Biochemist: A phenylalanine on one of the target's helices has several binder side chains gathered around it. The target is a polymerase nucleotidyl transferase domain-containing protein from Actinomycetota, possibly just one domain, and the design is a 65-residue minibinder.

Target: MATAAEASLTEDERRVVGRLVELMQERFGGRLRSVWLYGSRARSERPGPESDIDLLTIADPDEGTDDGLTAILLVDQAAQELGVERPLVSIKAYDPGWLESRRQIDSFFIRDVDRDKVVLYGEP

Starting binder: SPVKLSPEQKEEFAAYLARWVRERGLSNASLDRINEALRAVRREHPGIEFDFYRNPAGVVVFIPE

Folding the sequences together gives this model.
């Protein structure tokens, strides 16, 4: 078993998330810096009913793109390709400047993410 | 789904939350304890995401862009 967070995902959820990360690498290319699982699924706590799979994406900025929307549409594609039910996935997408600013002030959100995250791709 | 707020509305809500924290005697509590107390506010305002941190002036609440 790879990690406690992976034990919190069903087999189908793991397949979709794995394929999603591949699709994000293809679509974002060299812009993609990181994809992290965070939240209750990463903490191995008992998630509440209908708990989302929370993903945080860090990608270099690209004018005129909506990286969060792009990633959400790739969830649909991943589930469709695998022939499985689309899981509930919540994706936030930010650039490295956003990440740096949150780490500098030690905001509660980024502190909580950094403590518990599972790195699915790229840098911690 | 996220609620879109004007910059003025974000400032007003953030000020409200900072005051909410202070009025409940939480100004010196750990950020974990403050977050636990704020879960009720998150449930009442699920479309408004907010974050917070502590600096020497106290607890600062803000709504991310």
């Amino acid at each position: 078993m790879a990690t406690a967070a992976e034990a919190s995902l069903t087999e189908d959820e793991r397949r979709v998330v794995g394929r999603l990360v591949e699709l994000m690498q293809e679509r974002f290319g060299g812009r993609l810096r990181s994809v992290w699982l965070y939240g209750s699924r990463a903490r191995s706590e008992r998630p509440g009913p209908e708990s989302d799979i929370d993903l945080l994406t860090i990608a270099d900025p690209d004018e005129g793109t909506d990286d969060g929307l792009t990633a959400i549409l790739l969830v649909d594609q991943a589930a469709q390709e695998l022939g499985v039910e689309r899981p509930l996935v919540s994706i936030k997408a930010y650039d490295p400047g956003w990440l740096e600013s949150r780490r500098q002030i030690d905001s509660f959100f980024i502190r909580d993410v950094d403590r518990d995250k599972v790195v699915l791709y790229g840098e911690p | 789904s996220p609620v879109k707020l004007s910059p003025e509305q974000k400032e007003e809500f953030a000020a409200y939350l900072a005051r909410w924290v202070r009025e409940r005697g939480l100004s010196n509590a750990s950020l974990d304890r403050i977050n636990e107390a704020l879960r009720a506010v998150r449930r009442e305002h699920p479309g408004i995401e907010f974050d917070f941190y502590r600096n020497p002036a106290g607890v600062v609440v803000f709504i991310p862009e």

How do they meet?

Structural biologist: Every structure and outcome here comes from a computational prediction, with no assay behind it. That phenylalanine is the target's Phe108. The site's residues are numbered from 92 upward, so any lower number belongs to the binder.

Leu31 and Asn35, on the binder's second helix, lie against Phe108, while Leu31 also touches Arg111 and Asp32 forms a salt bridge with it. On the first strand, Asp51 hydrogen-bonds to Ser107 and the backbone of Phe108 and Phe109. Phe52 meets Phe108, Tyr53 and Phe62 rest on Ile105, and Glu49 pairs with Lys92.

Biochemist: What does swapping isoleucine 63 to leucine do to predicted affinity?

Structural biologist: Predicted affinity falls. Ile63, on the second strand, has no consistent target contact, and the leucine candidate cannot be placed with confidence. The contacts offer no explanation, though side chains branched near the backbone, like isoleucine, generally suit strands better.

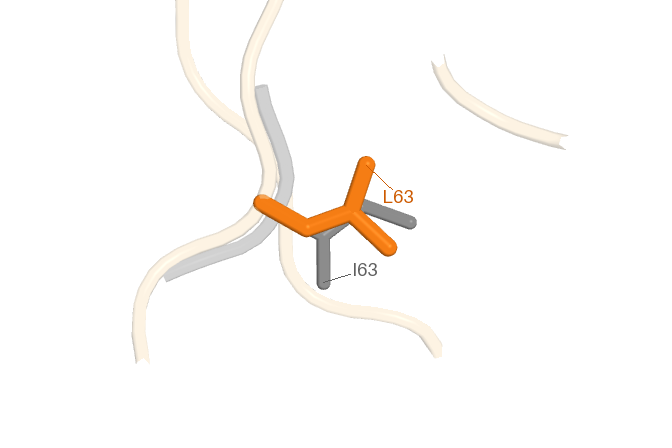
Isoleucine 63 to leucine, overlaid on the parent pose, with the old side chain gray and the new one orange; no target residue, which would be blue, is near enough to draw. Each close-up shows one of several predicted models, with close polar atoms joined by dashes; only those that persist from model to model count as bonds in the text.

Biochemist: Does tyrosine 53 to arginine lose affinity?

Structural biologist: Yes, affinity is predicted to drop. Tyr53 lies against the target's Ile105, whereas the arginine candidate has no reliable pose. A flexible, charged side chain is probably a poor substitute for a flat ring on that nonpolar surface.

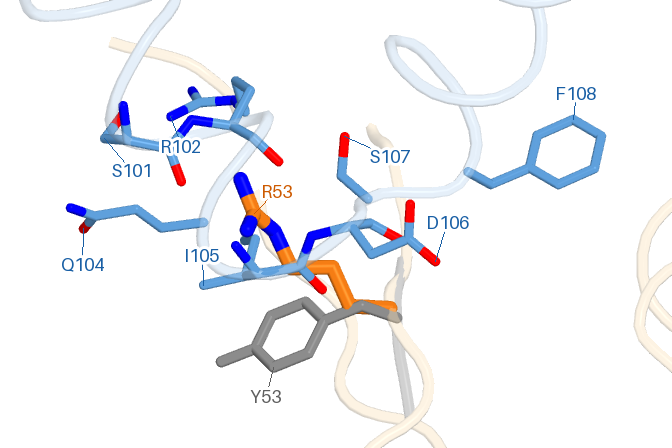
Tyrosine 53 to arginine, overlaid on the parent pose near target Arg102, Ile105, Ser107 and Phe108.

Biochemist: How does tyrosine 53 to leucine compare with the parent sequence?

Structural biologist: It is expected to bind more weakly. Again the contact with Ile105 gives way to an uncertain placement. Leucine is nonpolar, so hydrophobicity alone seems insufficient, and both swaps suggest that tyrosine's shape matters.

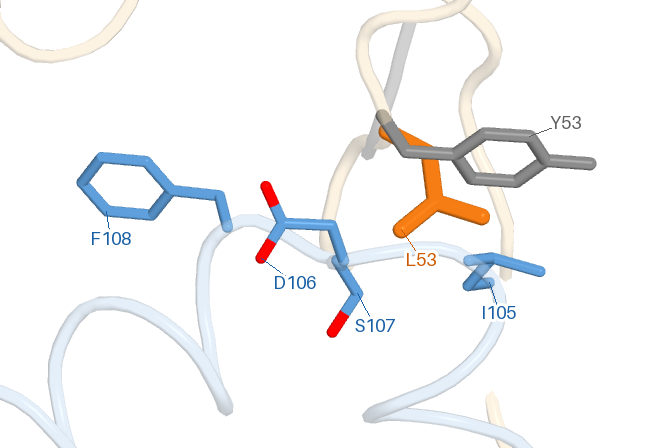
Tyrosine 53 to leucine, overlaid on the parent pose beside target Ile105, Asp106, Ser107 and Phe108.

Biochemist: What follows from phenylalanine 62 to histidine?

Structural biologist: Computed affinity declines. Phe62, on the second strand, leans on the target's Arg102 and Ile105, and with histidine no dependable pose emerges. The smaller, more polar ring may cover those side chains less well.

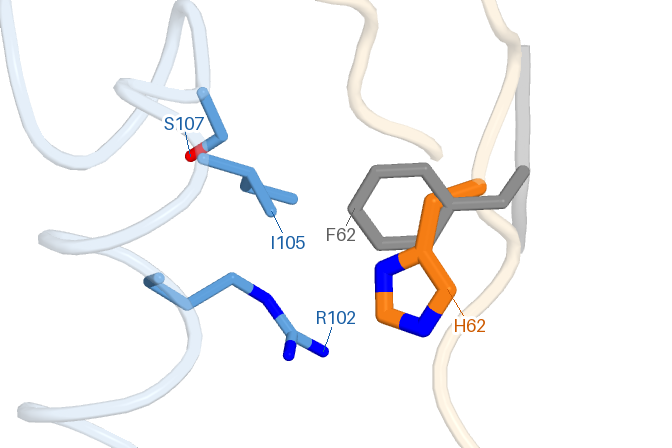
Phenylalanine 62 to histidine, overlaid on the parent pose near target Arg102, Ile105 and Ser107.

Biochemist: Does phenylalanine 52 to isoleucine cost affinity?

Structural biologist: Yes, the prediction is weaker. Phe52 both nestles against the target's Phe108 and shares a backbone-to-backbone hydrogen bond with it. The isoleucine candidate has no trustworthy pose. It has the same backbone groups to offer, so the side chain's fit is the likely difference.

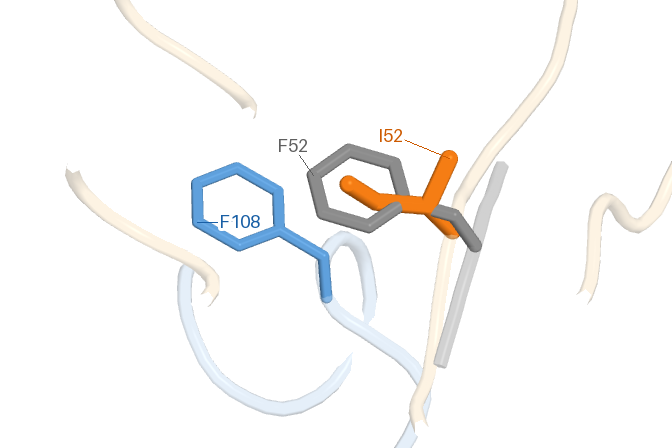
Phenylalanine 52 to isoleucine, overlaid on the parent pose beside target Phe108.

Biochemist: How does the candidate with glutamate 49 to tyrosine bind?

Structural biologist: Much more tightly, according to the prediction, and it becomes the parent sequence. This loop position gives up its salt bridge with the target's Lys92, which the tyrosine only grazes. Elsewhere, Tyr53 gains contact with Ser107 and Ile63 with Arg102, while Phe62 leaves Arg102 and Ile105. The benefit may come from this reseating of the binder, since the tyrosine's own contact explains little.

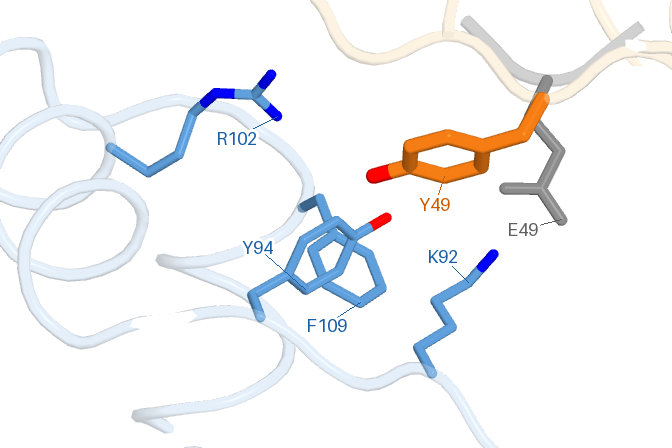
Glutamate 49 to tyrosine, with target Lys92, Tyr94, Arg102 and Phe109.

Biochemist: On this parent, what is the effect of isoleucine 63 to leucine?

Structural biologist: Predicted affinity falls sharply. Ile63 now rests against the target's Arg102, and leucine leaves the binder's position unresolved. Leucine also scored poorly before that contact existed, so I suspect the strand's shape matters too.

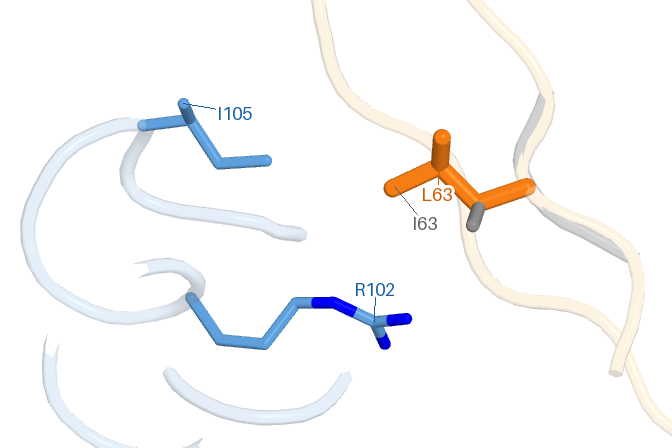
Isoleucine 63 to leucine, overlaid on the parent pose near target Arg102 and Ile105.

Biochemist: Does tyrosine 49 to glutamine lose affinity?

Structural biologist: Yes, a great deal in the prediction. Tyrosine only brushes the target's Lys92, yet glutamine yields no convincing pose. Glutamine resembles the original glutamate without its charge, so removing that charge is unlikely to account for tyrosine's advantage.

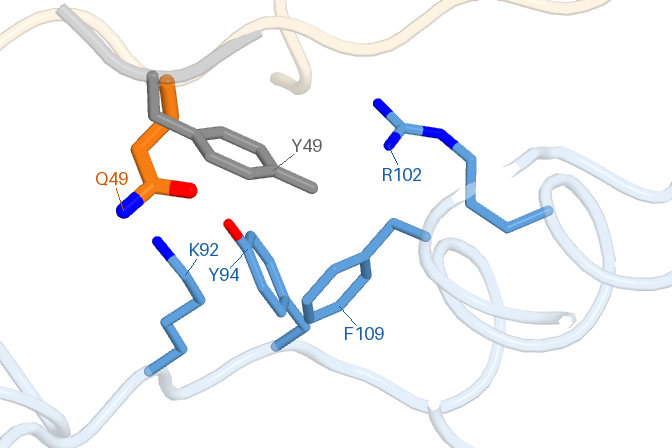
Tyrosine 49 to glutamine, overlaid on the parent pose near target Lys92, Tyr94, Arg102 and Phe109.

Biochemist: How does asparagine 35 to histidine compare?

Structural biologist: It is predicted to bind about as well as the parent sequence, which keeps asparagine. Both side chains reach from the second helix to the target's Phe108, and the ring apparently adds little to that contact.

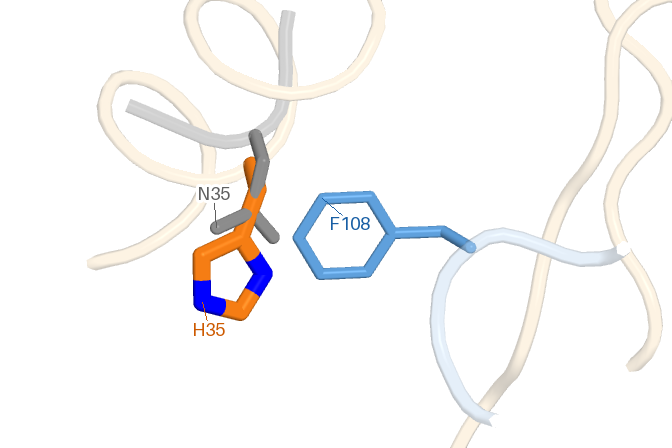
Asparagine 35 to histidine, beside target Phe108.

Biochemist: What happens with tyrosine 49 to proline?

Structural biologist: Computed affinity drops steeply. In place of tyrosine's light touch on the target's Lys92, there is no secure pose at all. Proline restricts the loop's backbone and, like glutamate and glutamine, lacks a broad aromatic side chain, which may be what this position favors.

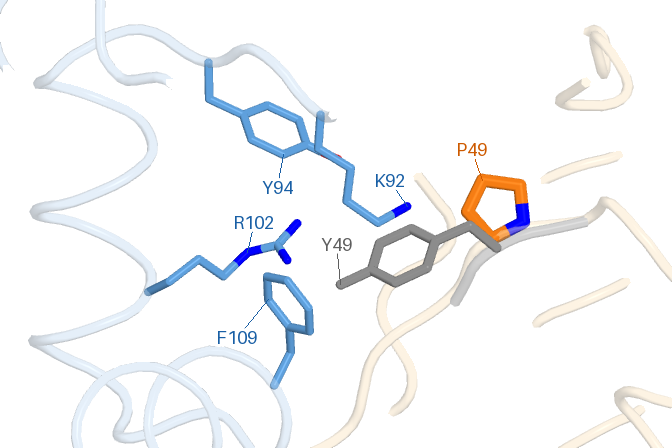
Tyrosine 49 to proline, overlaid on the parent pose near target Lys92, Tyr94, Arg102 and Phe109.

Biochemist: Does proline 64 to valine lose affinity?

Structural biologist: No, predicted affinity is roughly preserved, and the parent sequence stays as it is. Neither residue at this second-strand position makes lasting contact with the target, which fits the indifference.

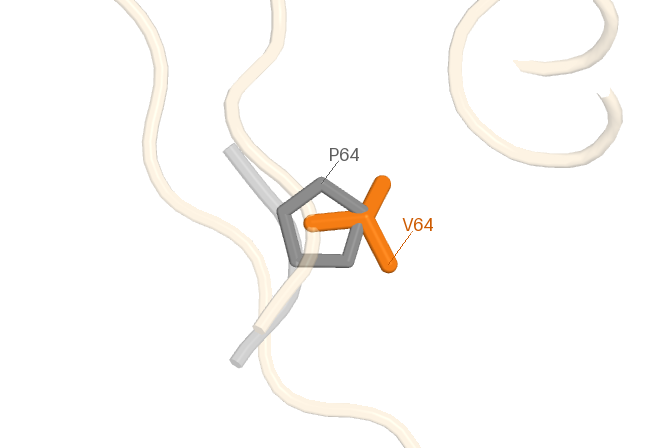
Proline 64 to valine, with no target residue near enough to draw.

Biochemist: How does the candidate with glutamate 65 to asparagine bind?

Structural biologist: Far more weakly, by prediction. Glu65, the binder's terminal residue, only skims the target's Lys92 and Tyr94, but with asparagine the placement becomes unreliable. Such faint contacts hardly explain the loss. A negative side chain may be useful near the positive Lys92 and Arg102.

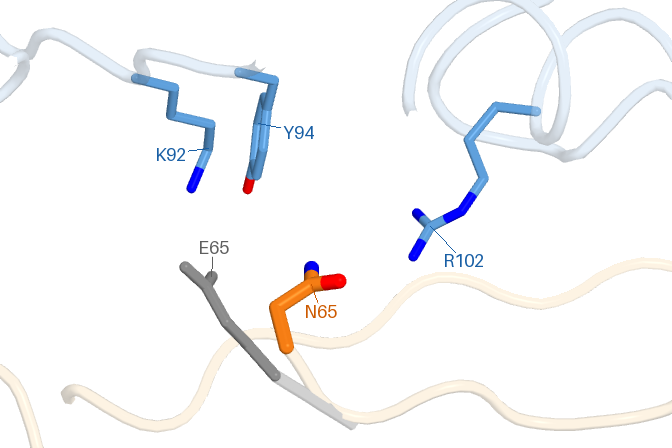
Glutamate 65 to asparagine, overlaid on the parent pose near target Lys92, Tyr94 and Arg102.

Biochemist: What does asparagine 55 to aspartate do?

Structural biologist: Predicted affinity rises, and this candidate becomes the parent sequence, carrying Tyr49 with it. Neither side chain at this first-strand position touches the target consistently, so direct contacts do not explain the gain. The added negative charge might complement the site's lysine and arginines from a distance.

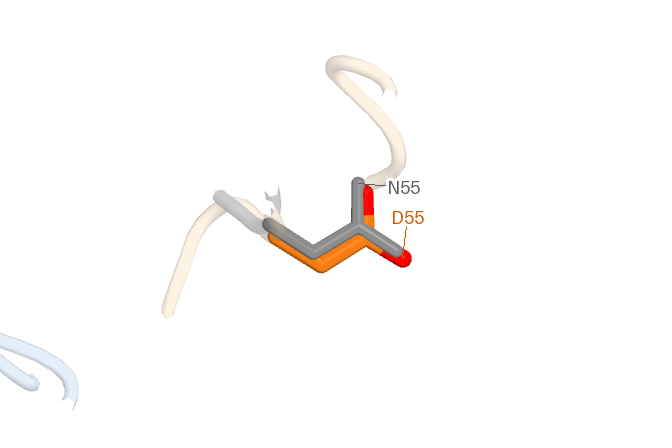
Asparagine 55 to aspartate, with no target residue near enough to draw.

Biochemist: Does phenylalanine 52 to tyrosine cost affinity?

Structural biologist: Yes, the predicted loss is large. Tyrosine retains both the backbone hydrogen bond and the packing with the target's Phe108, so the contacts do not reveal why. Taken with isoleucine, it suggests a close fit for a plain aromatic ring, with little tolerance for an added hydroxyl.

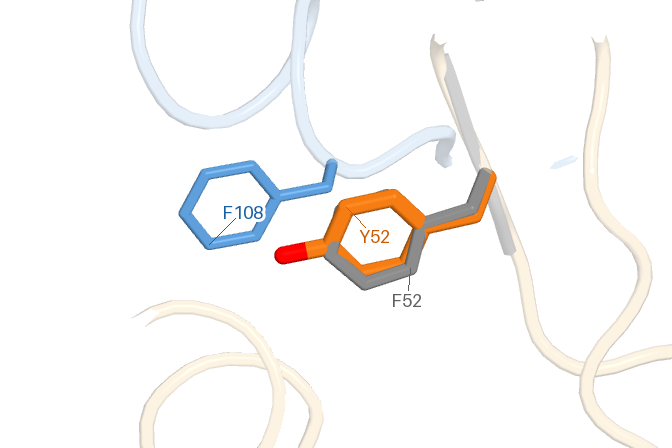
Phenylalanine 52 to tyrosine, beside target Phe108.

Biochemist: With Asp55 present, how does isoleucine 63 to leucine compare?

Structural biologist: It is expected to bind far more weakly than the parent sequence. Isoleucine sits against the target's Arg102, and leucine again gives no firm pose. The two differ only in branching, so a preference that holds across three backgrounds points to shape.

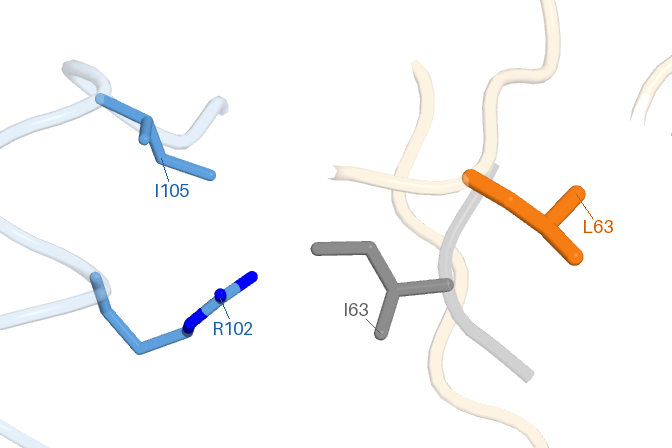
Isoleucine 63 to leucine, near target Arg102 and Ile105.

Biochemist: What is the effect of glutamate 65 to tyrosine?

Structural biologist: Predicted affinity falls a long way. In this parent, Glu65 lies against the target's Tyr94, hydrogen-bonds to it and forms a salt bridge with Arg102. Tyrosine makes only glancing contact with those two, Lys92 and Phe109. Both replacements here remove the side-chain carboxylate, which is probably what this spot needs.

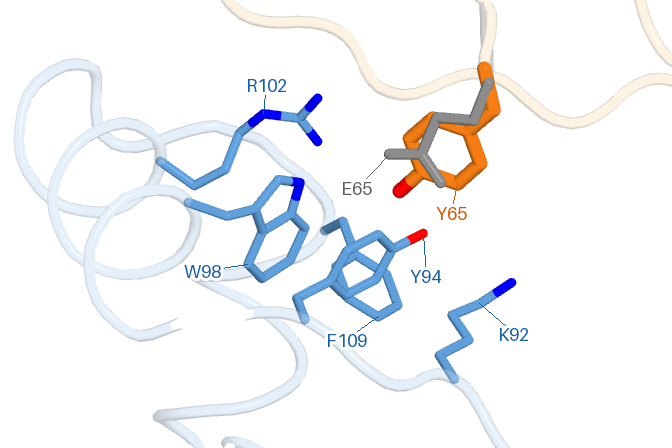
Glutamate 65 to tyrosine, with target Lys92, Tyr94, Trp98, Arg102 and Phe109.

Biochemist: Does asparagine 35 to tyrosine lose affinity?

Structural biologist: No, computed affinity stays about level, and the swap is not carried forward. Tyrosine lies against the target's Phe108 just as asparagine and histidine do, so this position seems to accept a range of sizes without rewarding extra bulk.

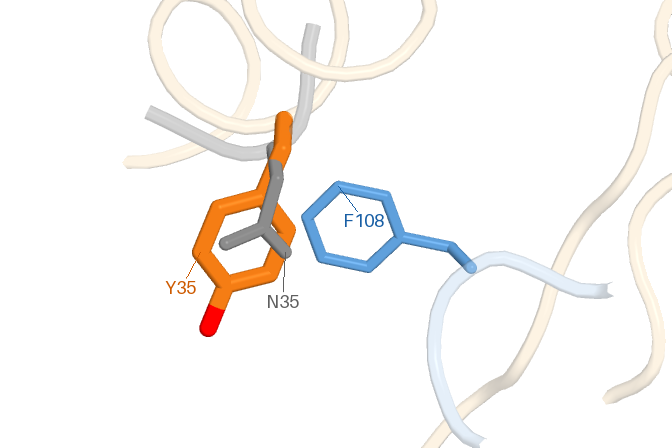
Asparagine 35 to tyrosine, beside target Phe108.

Biochemist: Which design is best overall?

Structural biologist: The one combining glutamate 49 to tyrosine with asparagine 55 to aspartate. Its interface is confidently modelled, and its predicted binding is far better than the starting design's.

Final binder: SPVKLSPEQKEEFAAYLARWVRERGLSNASLDRINEALRAVRREHPGIYFDFYRDPAGVVVFIPE

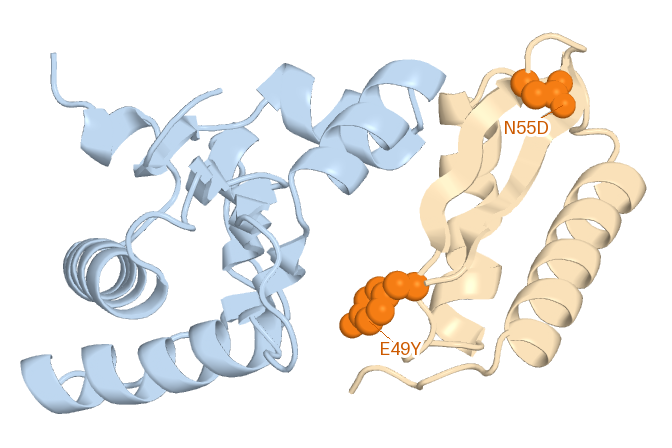
The whole final complex, with the target pale blue, the binder pale orange and the changed side chains, Tyr49 and Asp55, as orange spheres.

Biochemist: So what does this target want from a binder?

Structural biologist: The predictions favor a strand held against the target's Phe108, with phenylalanine at binder position 52 and tyrosine at 53 covering Ile105 and Ser107. Position 63 suits isoleucine against Arg102, and 65 suits glutamate, which engages Tyr94 and Arg102. Two other binder acids contribute in the model, though no swap tests them. Asp51 pairs with Arg102 and hydrogen-bonds to Ser107 and the backbone of Phe108 and Phe109, while Asp32 pairs with Arg111.

Tyrosine at 49 and aspartate at 55 are favored despite little or no direct contact, and positions 35 and 64 tolerate the swaps tried. The predictions argue against removing the charge at 65, replacing the tyrosines at 49 or 53, or putting histidine at 62, though that was tried only in the starting design. They also warn against seemingly mild swaps, such as leucine at 63 or tyrosine at 52, where the exact side chain appears to matter.